Scientist: The surface this minibinder covers spans helices, strands and loops of an archaeal DUF1887 family protein.

Target: MNEKCDNIQFLIVGMSQDHIFKIINHFQPLKLYLISSFEMKESTNALKDQINALNIMTQIIWINPFKEDSLQQITSEIIWRAKKEIIEHPNIKLYVGFTGGTNLMAIAAGYSAMILNAEGHYVLKDKDEILIFKPNQIISSLQNNV

Starting binder: SKKKKKLEELLELFELFIKAAEESLKKFQDFFERKEKKDGKGKFTEEEKKELNAIEKKDDASGEYFFIRFNEILNS

Modelled complex:
């Protein structure tokens, strides 16, 4: 069991939800933001109730991933909430997940992670493994030419 | 140089990912357009759930490939 580290997770909800519980077990977050579409309303609300029963604060960010400006909407929704959390909890660790939902949602999550200097993660399906993506490592790989 | 080749690999990988994401987005949009024409805001039938899950699984497969390769290239 990892030592508790106060962290807030922005996670994507789709048809599959297994990755969310793997993230909960691995990171033991203080709070979750569930990014979901209204088409998934019933299952997302049930998921929120399950997570609340674990004494983890949970809020749902409702987005429309199929509109022309959905990338902007999703990115904006993540960023303004993350900035509010940083103000209220200056030393909180932010994570943004890329697993679940649509790949457009993953792109928006990636933009958000880079803008926020937040660590991203991807949960591998067939392995008990979580890939970590650090903004500084990504930037270093692209900027520091020999 | 190795850094120039790494950047070229990343750009190619991102191009493949974006193309696959656009293809999947069109399938999602088509599915929801057909659903709205059929019965508006009715609940999903089991057949509709199966179709939506199949679209999502294909999208997930391309996403997983992308993130595995992205991680490999970053650490090469």
């Amino acid at each position: 069991m990892n030592e508790k580290c106060d962290n807030i997770q922005f996670l994507i909800v789709g048809m599959s939800q297994d990755h969310i519980f793997k993230i909960i077990n691995h990171f033991q977050p203080l709070k979750l933001y569930l990014i979901s579409s209204f088409e998934m309303k019933e299952s997302t609300n049930a998921l929120k109730d399950q997570i609340n029963a674990l004494n983890i604060m949970t809020q749902i960010i409702w987005i429309n991933p199929f509109k022309e400006d959905s990338l902007q909407q999703i990115t904006s929704e993540i960023i303004w909430r993350a900035k509010k959390e940083i103000i209220e909890h200056p030393n909180i660790k932010l994570y943004v997940g890329f697993t679940g939902g649509t790949n457009l949602m993953a792109i928006a999550a990636g933009y958000s992670a880079m803008i926020l200097n937040a660590e991203g993660h991807y949960v591998l399906k067939d392995k008990d493994e979580i890939l970590i993506f650090k903004p500084n490592q990504i930037i270093s790989s692209l900027q520091n030419n020999v | 140089s190795k850094k120039k080749k790494k950047l070229e690999e990343l750009l190619e990988l991102f191009e493949l990912f974006i193309k696959a994401a656009e293809e999947s987005l069109k399938k999602f949009q088509d599915f929801f357009e057909r659903k709205e024409k059929k019965d508006g805001k009715g609940k999903f039938t089991e057949e509709e759930k199966k179709e939506l899950n199949a679209i999502e699984k294909k999208d997930d497969a391309s996403g997983e490939y992308f993130f595995i390769r992205f991680n490999e290239i970053l650490n090469s």

Colleague: The binder's first helix lies against target F66, I107 and L142, and its second against M15, N103, Y122 and F133. All the structures, and every gain, loss or tie, are computed rather than measured.

Scientist: Is there any binding benefit from changing the binder's F to L at positions 28 and 67?

Colleague: None, it's a large predicted liability. Binder L28 keeps target F66 but loses T102, while L67 keeps target Y122 and F133 but loses F98 and A106. Leucine seems to fill less space than either ring, though the two effects can't be separated.

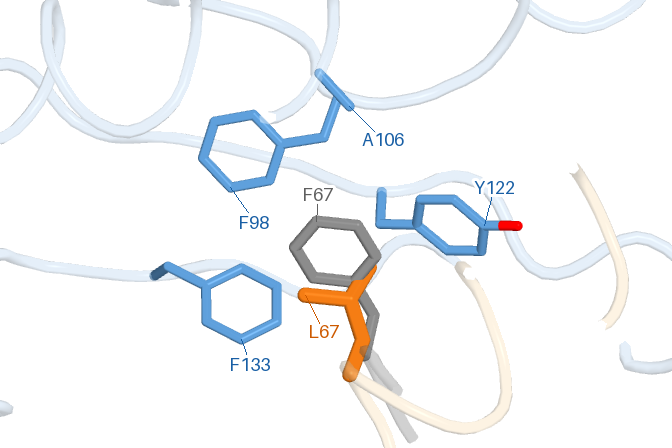
F to L at position 67, with the old side chain gray, the new one orange, and target F98, A106, Y122 and F133 blue. The close-ups each come from a single predicted structure, whose polar contacts are dashed; a bond that most other predictions lack is treated as absent in the text.

Scientist: Do A to D at position 21 and N to V at position 53 reduce the binder's hold?

Colleague: Yes, the predicted hold is reduced. Binder D21 hydrogen-bonds to the backbone of target N103 and L104, and V53 meets target M15, but binder F28 and D59 lose target T102. Burying a carboxylate may cost more than its bonds repay.

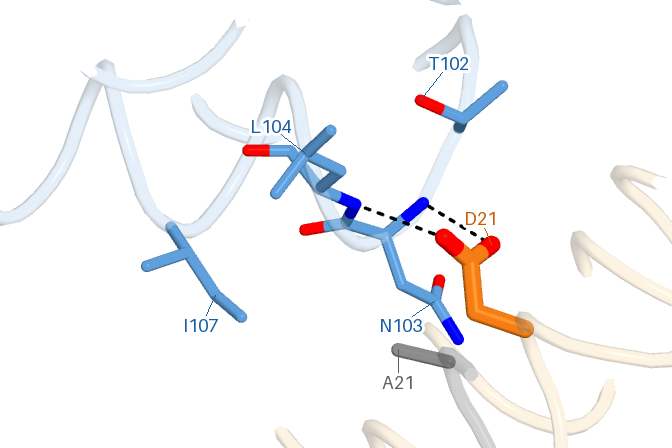
A to D at position 21, near target T102, N103 and L104.

Scientist: Tell me what happens to affinity with F to L at position 32, F to D at 44, F to R at 67 and I to V at 68.

Colleague: Predicted affinity falls sharply, and the mutant can't be placed reliably on the target. Binder F32 had covered target E39 and F66, and I68 target L124. Putting a charge in the hydrophobic site of binder F67 is one plausible cause.

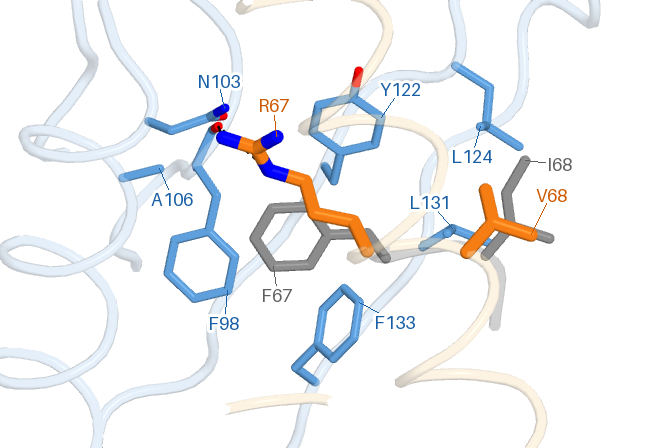
F to R at position 67 and I to V at 68, near target F98, Y122, L124 and F133.

Scientist: Would L to N at position 25 be a step backward?

Colleague: No, a predicted step forward, and it's kept. This first-helix residue still rests against target F66 and L104, and now hydrogen-bonds to the backbone of P65. Leucine's side chain can't make that bond, which probably explains the gain, even though binder Q29 loses its bond to the target backbone.

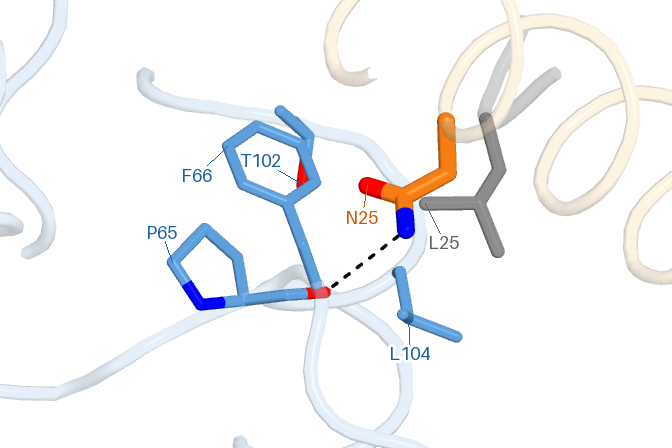
L to N at position 25, beside target P65, F66 and L104.

Scientist: Would you expect F to R at position 32 and G to H at position 63 to destabilise the complex?

Colleague: Yes, severe destabilisation is expected, and no dependable arrangement emerges. The ring against target E39 and F66 is gone, and histidine may crowd the spot where glycine just brushed target N103 and Y122.

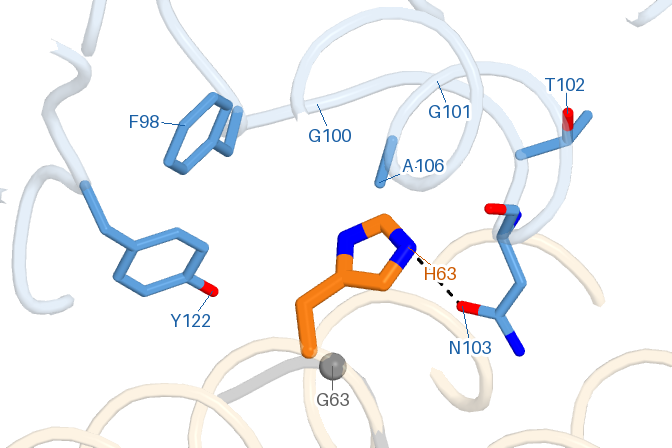
G to H at position 63, near target F98, N103 and Y122.

Scientist: Any binding benefit from Q to K at position 29 with F to Y at position 32?

Colleague: Yes, a predicted benefit, and both join the best design so far. Both positions still contact target F66, and 32 also meets E39. Tyrosine's polar ring may suit a mixed aromatic and acidic patch, but the unchanged partners don't explain the gain.

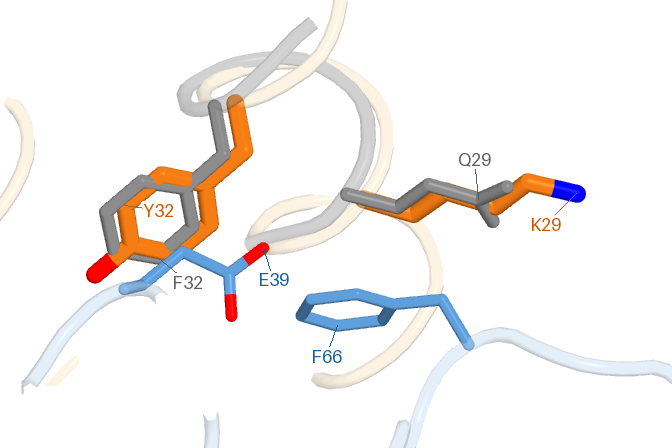
Q to K at position 29 and F to Y at 32, beside target E39 and F66.

Scientist: Do K to R at position 3 and L to V at position 7 loosen the hold?

Colleague: No, the modelled hold is about the same, so neither is kept. Before and after, these residues only graze the target's C-terminal end, around L142 and N144.

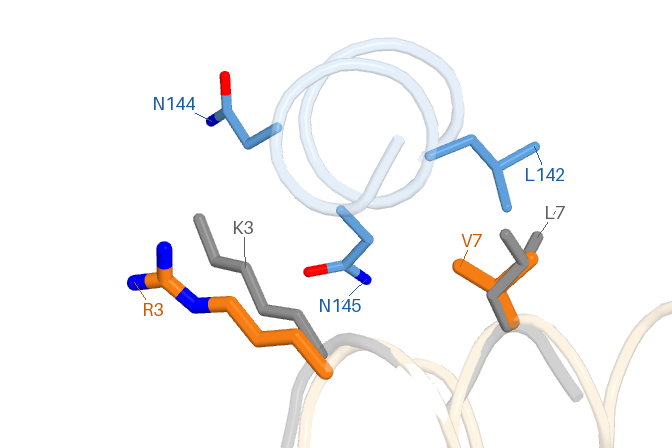
K to R at position 3 and L to V at 7, near target L142, N144 and N145.

Scientist: What happens to affinity with F to Y at position 28, D to P at 60 and E to W at 64?

Colleague: It's predicted to drop steeply, with no trustworthy placement. Binder F28 had contacted target F66 and T102, while E64 had hydrogen-bonded to target Y122 and K125. Proline may disrupt the second helix, though either bulkier side chain could also contribute.

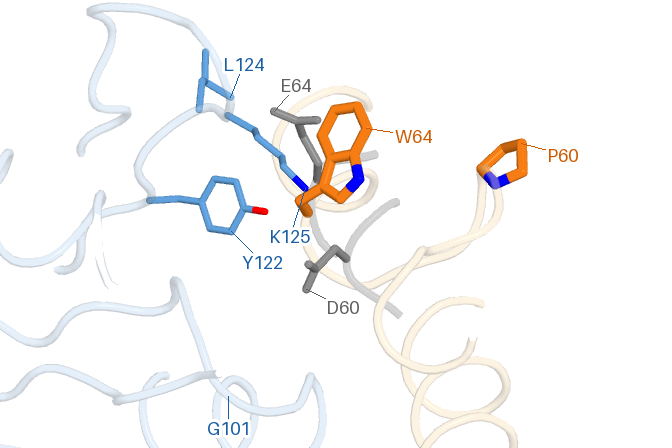
D to P at position 60 and E to W at 64, overlaid on the earlier design's pose near target G101, Y122, L124 and K125.

Scientist: Would E to L at position 22 set the binder back?

Colleague: No, the prediction is more like standing still, and the edit is dropped. Neither side chain contacts the target steadily, so the added hydrophobic surface apparently has no partner.

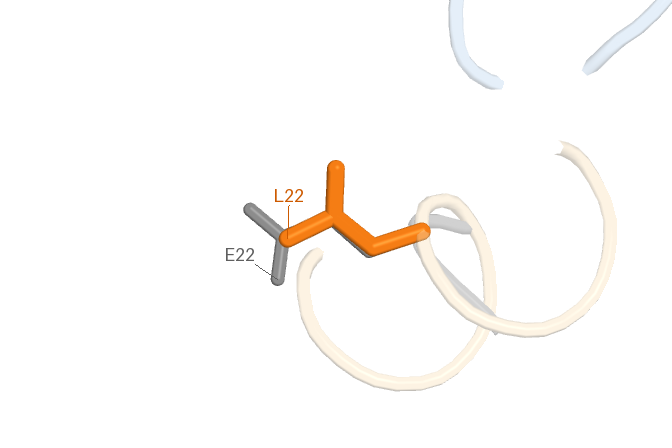
E to L at position 22, with no target residue close enough to draw.

Scientist: Would N to V at position 25, N to M at 53, E to M at 56 and N to S at 75 destabilise the complex?

Colleague: Yes, the complex is predicted to be far less stable. Both methionines meet target M15, but binder V25 loses target F66 and the P65 hydrogen bond, and S75 loses the bond to target Q137. Those missing polar anchors may outweigh the added packing.

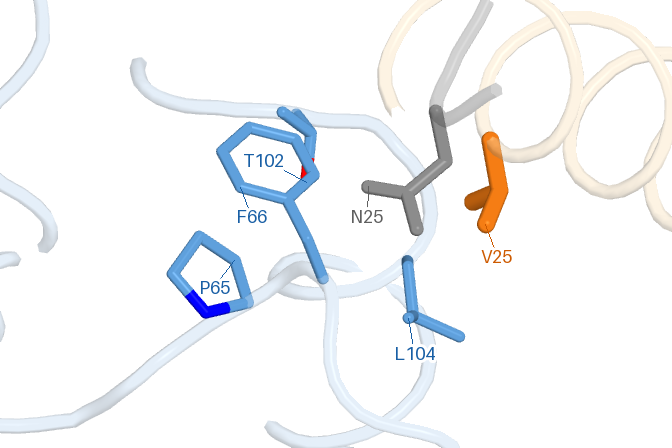
N to V at position 25, beside target P65, F66 and L104.

Scientist: Any binding benefit from G to D at position 63 and F to M at position 70?

Colleague: None, the pair is a large computed liability. Binder D63 hydrogen-bonds to target N103, but M70 keeps target F133 while losing I138. On the other helix, binder N25 loses its contacts, suggesting that a side chain at 63 may shift how the binder sits.

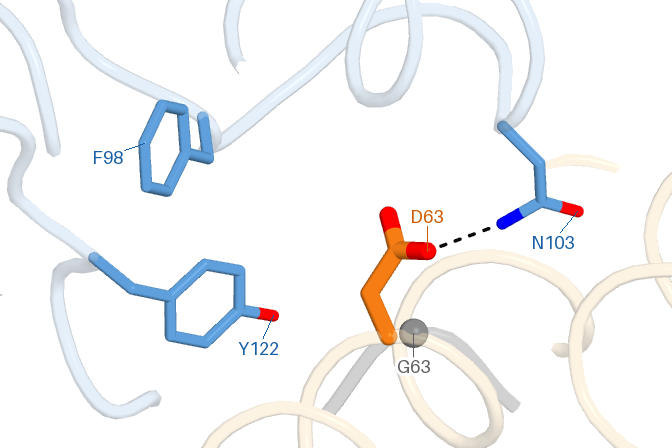
G to D at position 63, near target F98, N103 and Y122.

Scientist: Is the hold reduced by K to P at position 43, E to D at 56, S to E at 62 and N to D at 71?

Colleague: No, the predicted hold becomes firmer, and all four carry forward. Binder D56 still meets target M15, E62 skims target N103, and D71 stays against target L131 and F133. Binder L74 regains target F133. Proline might stiffen the binder's loop, but these small contact changes don't identify a cause.

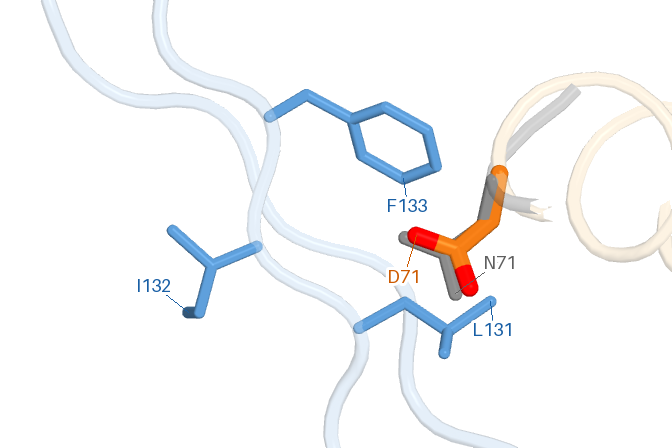
N to D at position 71, beside target L131, I132 and F133.

Scientist: Tell me what D to E at position 60 and F to Y at position 67 do to affinity.

Colleague: They leave predicted affinity about unchanged and aren't kept. Binder E60 forms a salt bridge with target K125, perhaps offset by binder K57 approaching that same positive charge. Binder Y67 loses target A106 but retains F98, Y122 and F133, so another aromatic ring seems acceptable.

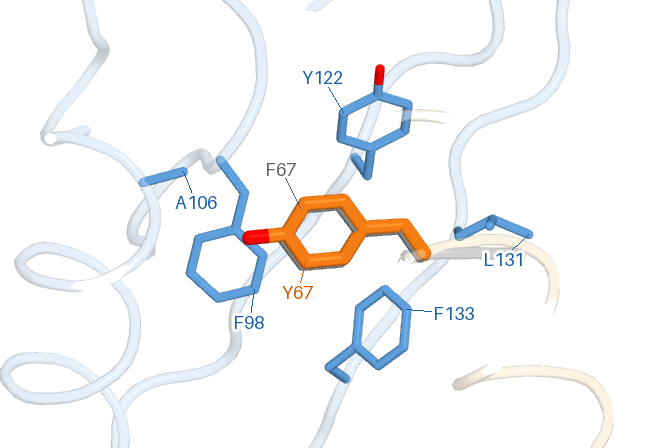
F to Y at position 67, among target F98, A106, Y122 and F133.

Scientist: Would L to K at position 7, I to V at 18 and K to Q at 26 be a step backward?

Colleague: No, a computed step forward, making this mutant the best design so far. Binder K7 and L11 now lie against target L142, V18 against target I107, and F14 against target Y111. Binder Q26 has no steady partner. The first helix seems to settle closer, though no single edit can take the credit.

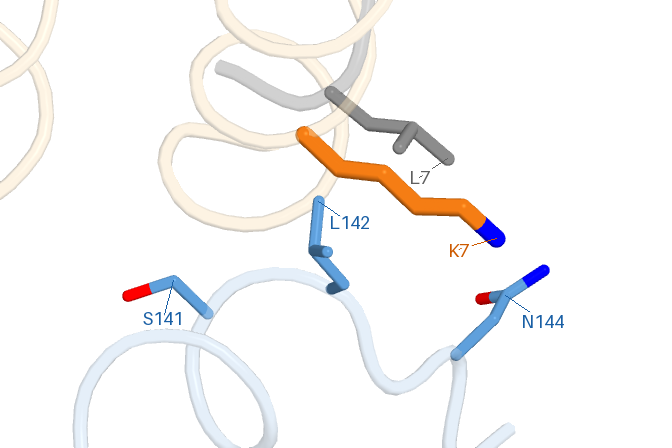
L to K at position 7, near target S141, L142 and N144.

Scientist: Would you expect I to M at position 68 to destabilise the complex?

Colleague: No, expected stability stays about the same, and isoleucine remains. Both residues rest on target L124, which seems to accept either hydrophobic shape.

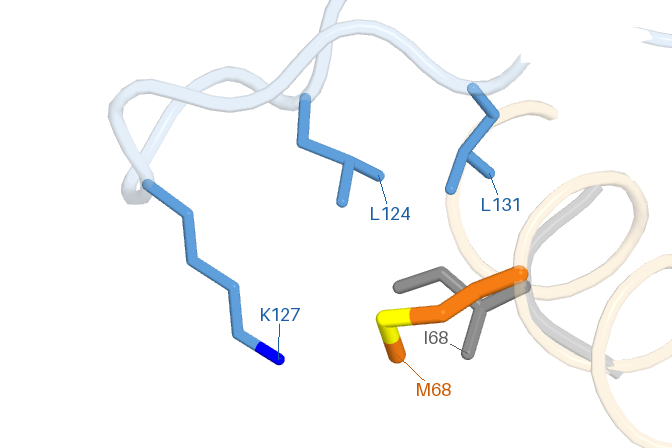
I to M at position 68, near target L124, K127 and L131.

Scientist: Any binding benefit from K to R at position 7 and V to T at position 18?

Colleague: No predicted benefit or harm, so neither is kept. Binder R7 still meets target L142, and T18 target I107, although binder F14 loses target Y111. Similar shapes probably preserve enough packing.

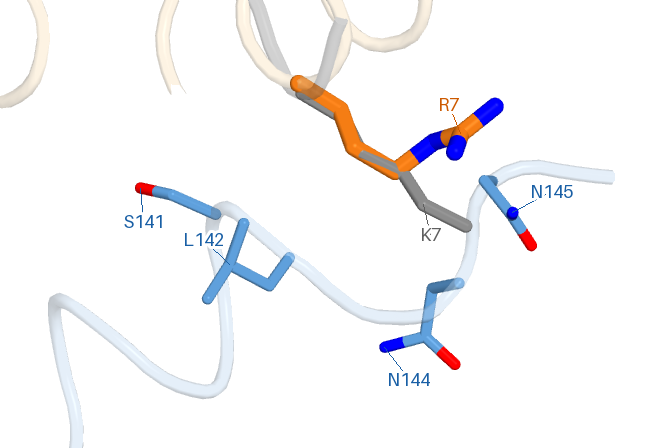
K to R at position 7, near target S141, L142 and N144.

Scientist: Does L to E at position 52 weaken the hold?

Colleague: No, the computed hold is essentially unaffected, and leucine stays. Glutamate also contacts target M15, perhaps through its methylene groups while its charge stays in water.

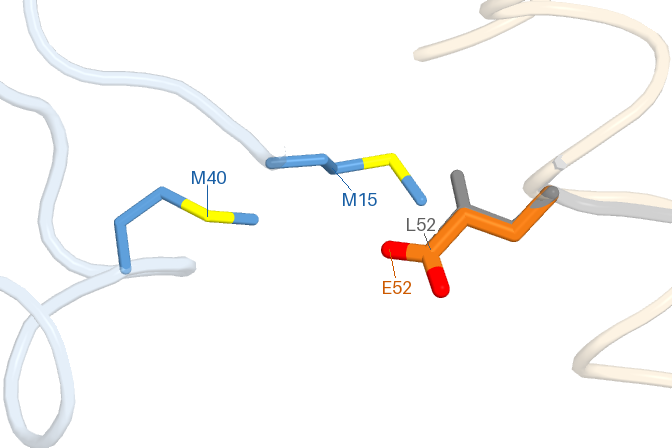
L to E at position 52, beside target M15 and M40.

Scientist: What happens to affinity with F to G at position 14, E to Q at 22, F to V at 67 and L to I at 74?

Colleague: Predicted affinity falls. Binder G14 loses target Y111, V67 loses target F98 and A106, and I74 moves from target Q137 and I138 to S141 and L142. Removing two rings probably costs packing, and glycine may also weaken the helix.

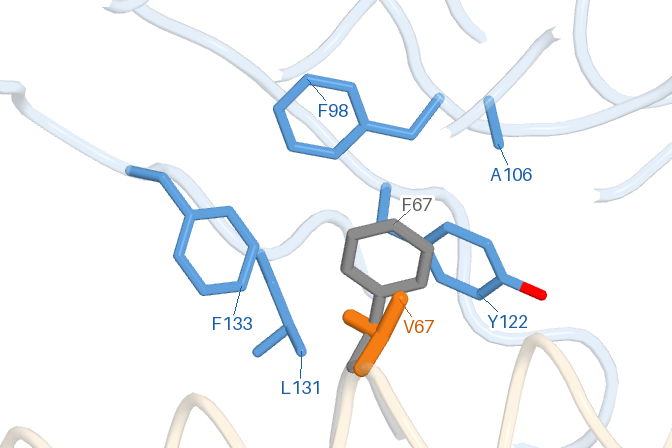
F to V at position 67, among target F98, A106, Y122 and F133.

Scientist: Would E to L at position 64 be a step backward?

Colleague: No, it's predicted to stand still, and glutamate stays. Leucine loses the bond to target K125 and the packing against Y122, but its backbone still hydrogen-bonds to Y122. The glutamate side chain therefore seems dispensable.

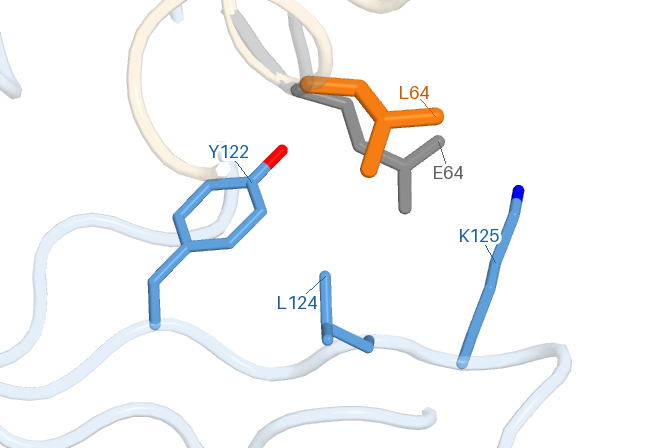
E to L at position 64, beside target Y122, L124 and K125.

Scientist: Which design comes out best overall?

Colleague: The one carrying K7, V18, N25, Q26, K29, Y32, P43, D56, E62 and D71. It's predicted to bind far better than the starting binder, with a confidently modelled interface.

Its sequence: SKKKKKKEELLELFELFVKAAEESNQKFKDFYERKEKKDGKGPFTEEEKKELNAIDKKDDAEGEYFFIRFDEILNS

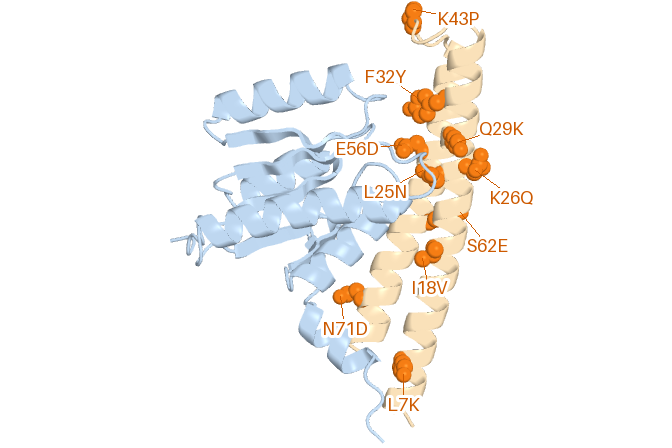
The final complex, with the target pale blue, the binder pale orange and side chains that differ from the start as orange spheres.

Scientist: So what does this target want from a binder?

Colleague: On the first helix, the predictions favor asparagine at 25, bonding to the backbone of target P65. That is the only gain traced to a single edit. They also favor keeping rings at 28 and 32 around target F66, and side chains with hydrocarbon surface at 7, 10, 11, 14, 17 and 18 along target L142, Y111 and I107.

On the second helix, they favor an aromatic at 67 that reaches target F98 as well as Y122 and F133. The best design also keeps binder F70 on target F133 and I138, and hydrogen bonds from binder D59 and N75 to target N103 and Q137. Positions 22, 52, 64 and 68 each tolerate a substitution.

The predictions argue against aliphatic or charged residues at 67, bulk at 63, aspartate at 21 and proline within the second helix, though each of those warnings comes from mutants with several edits.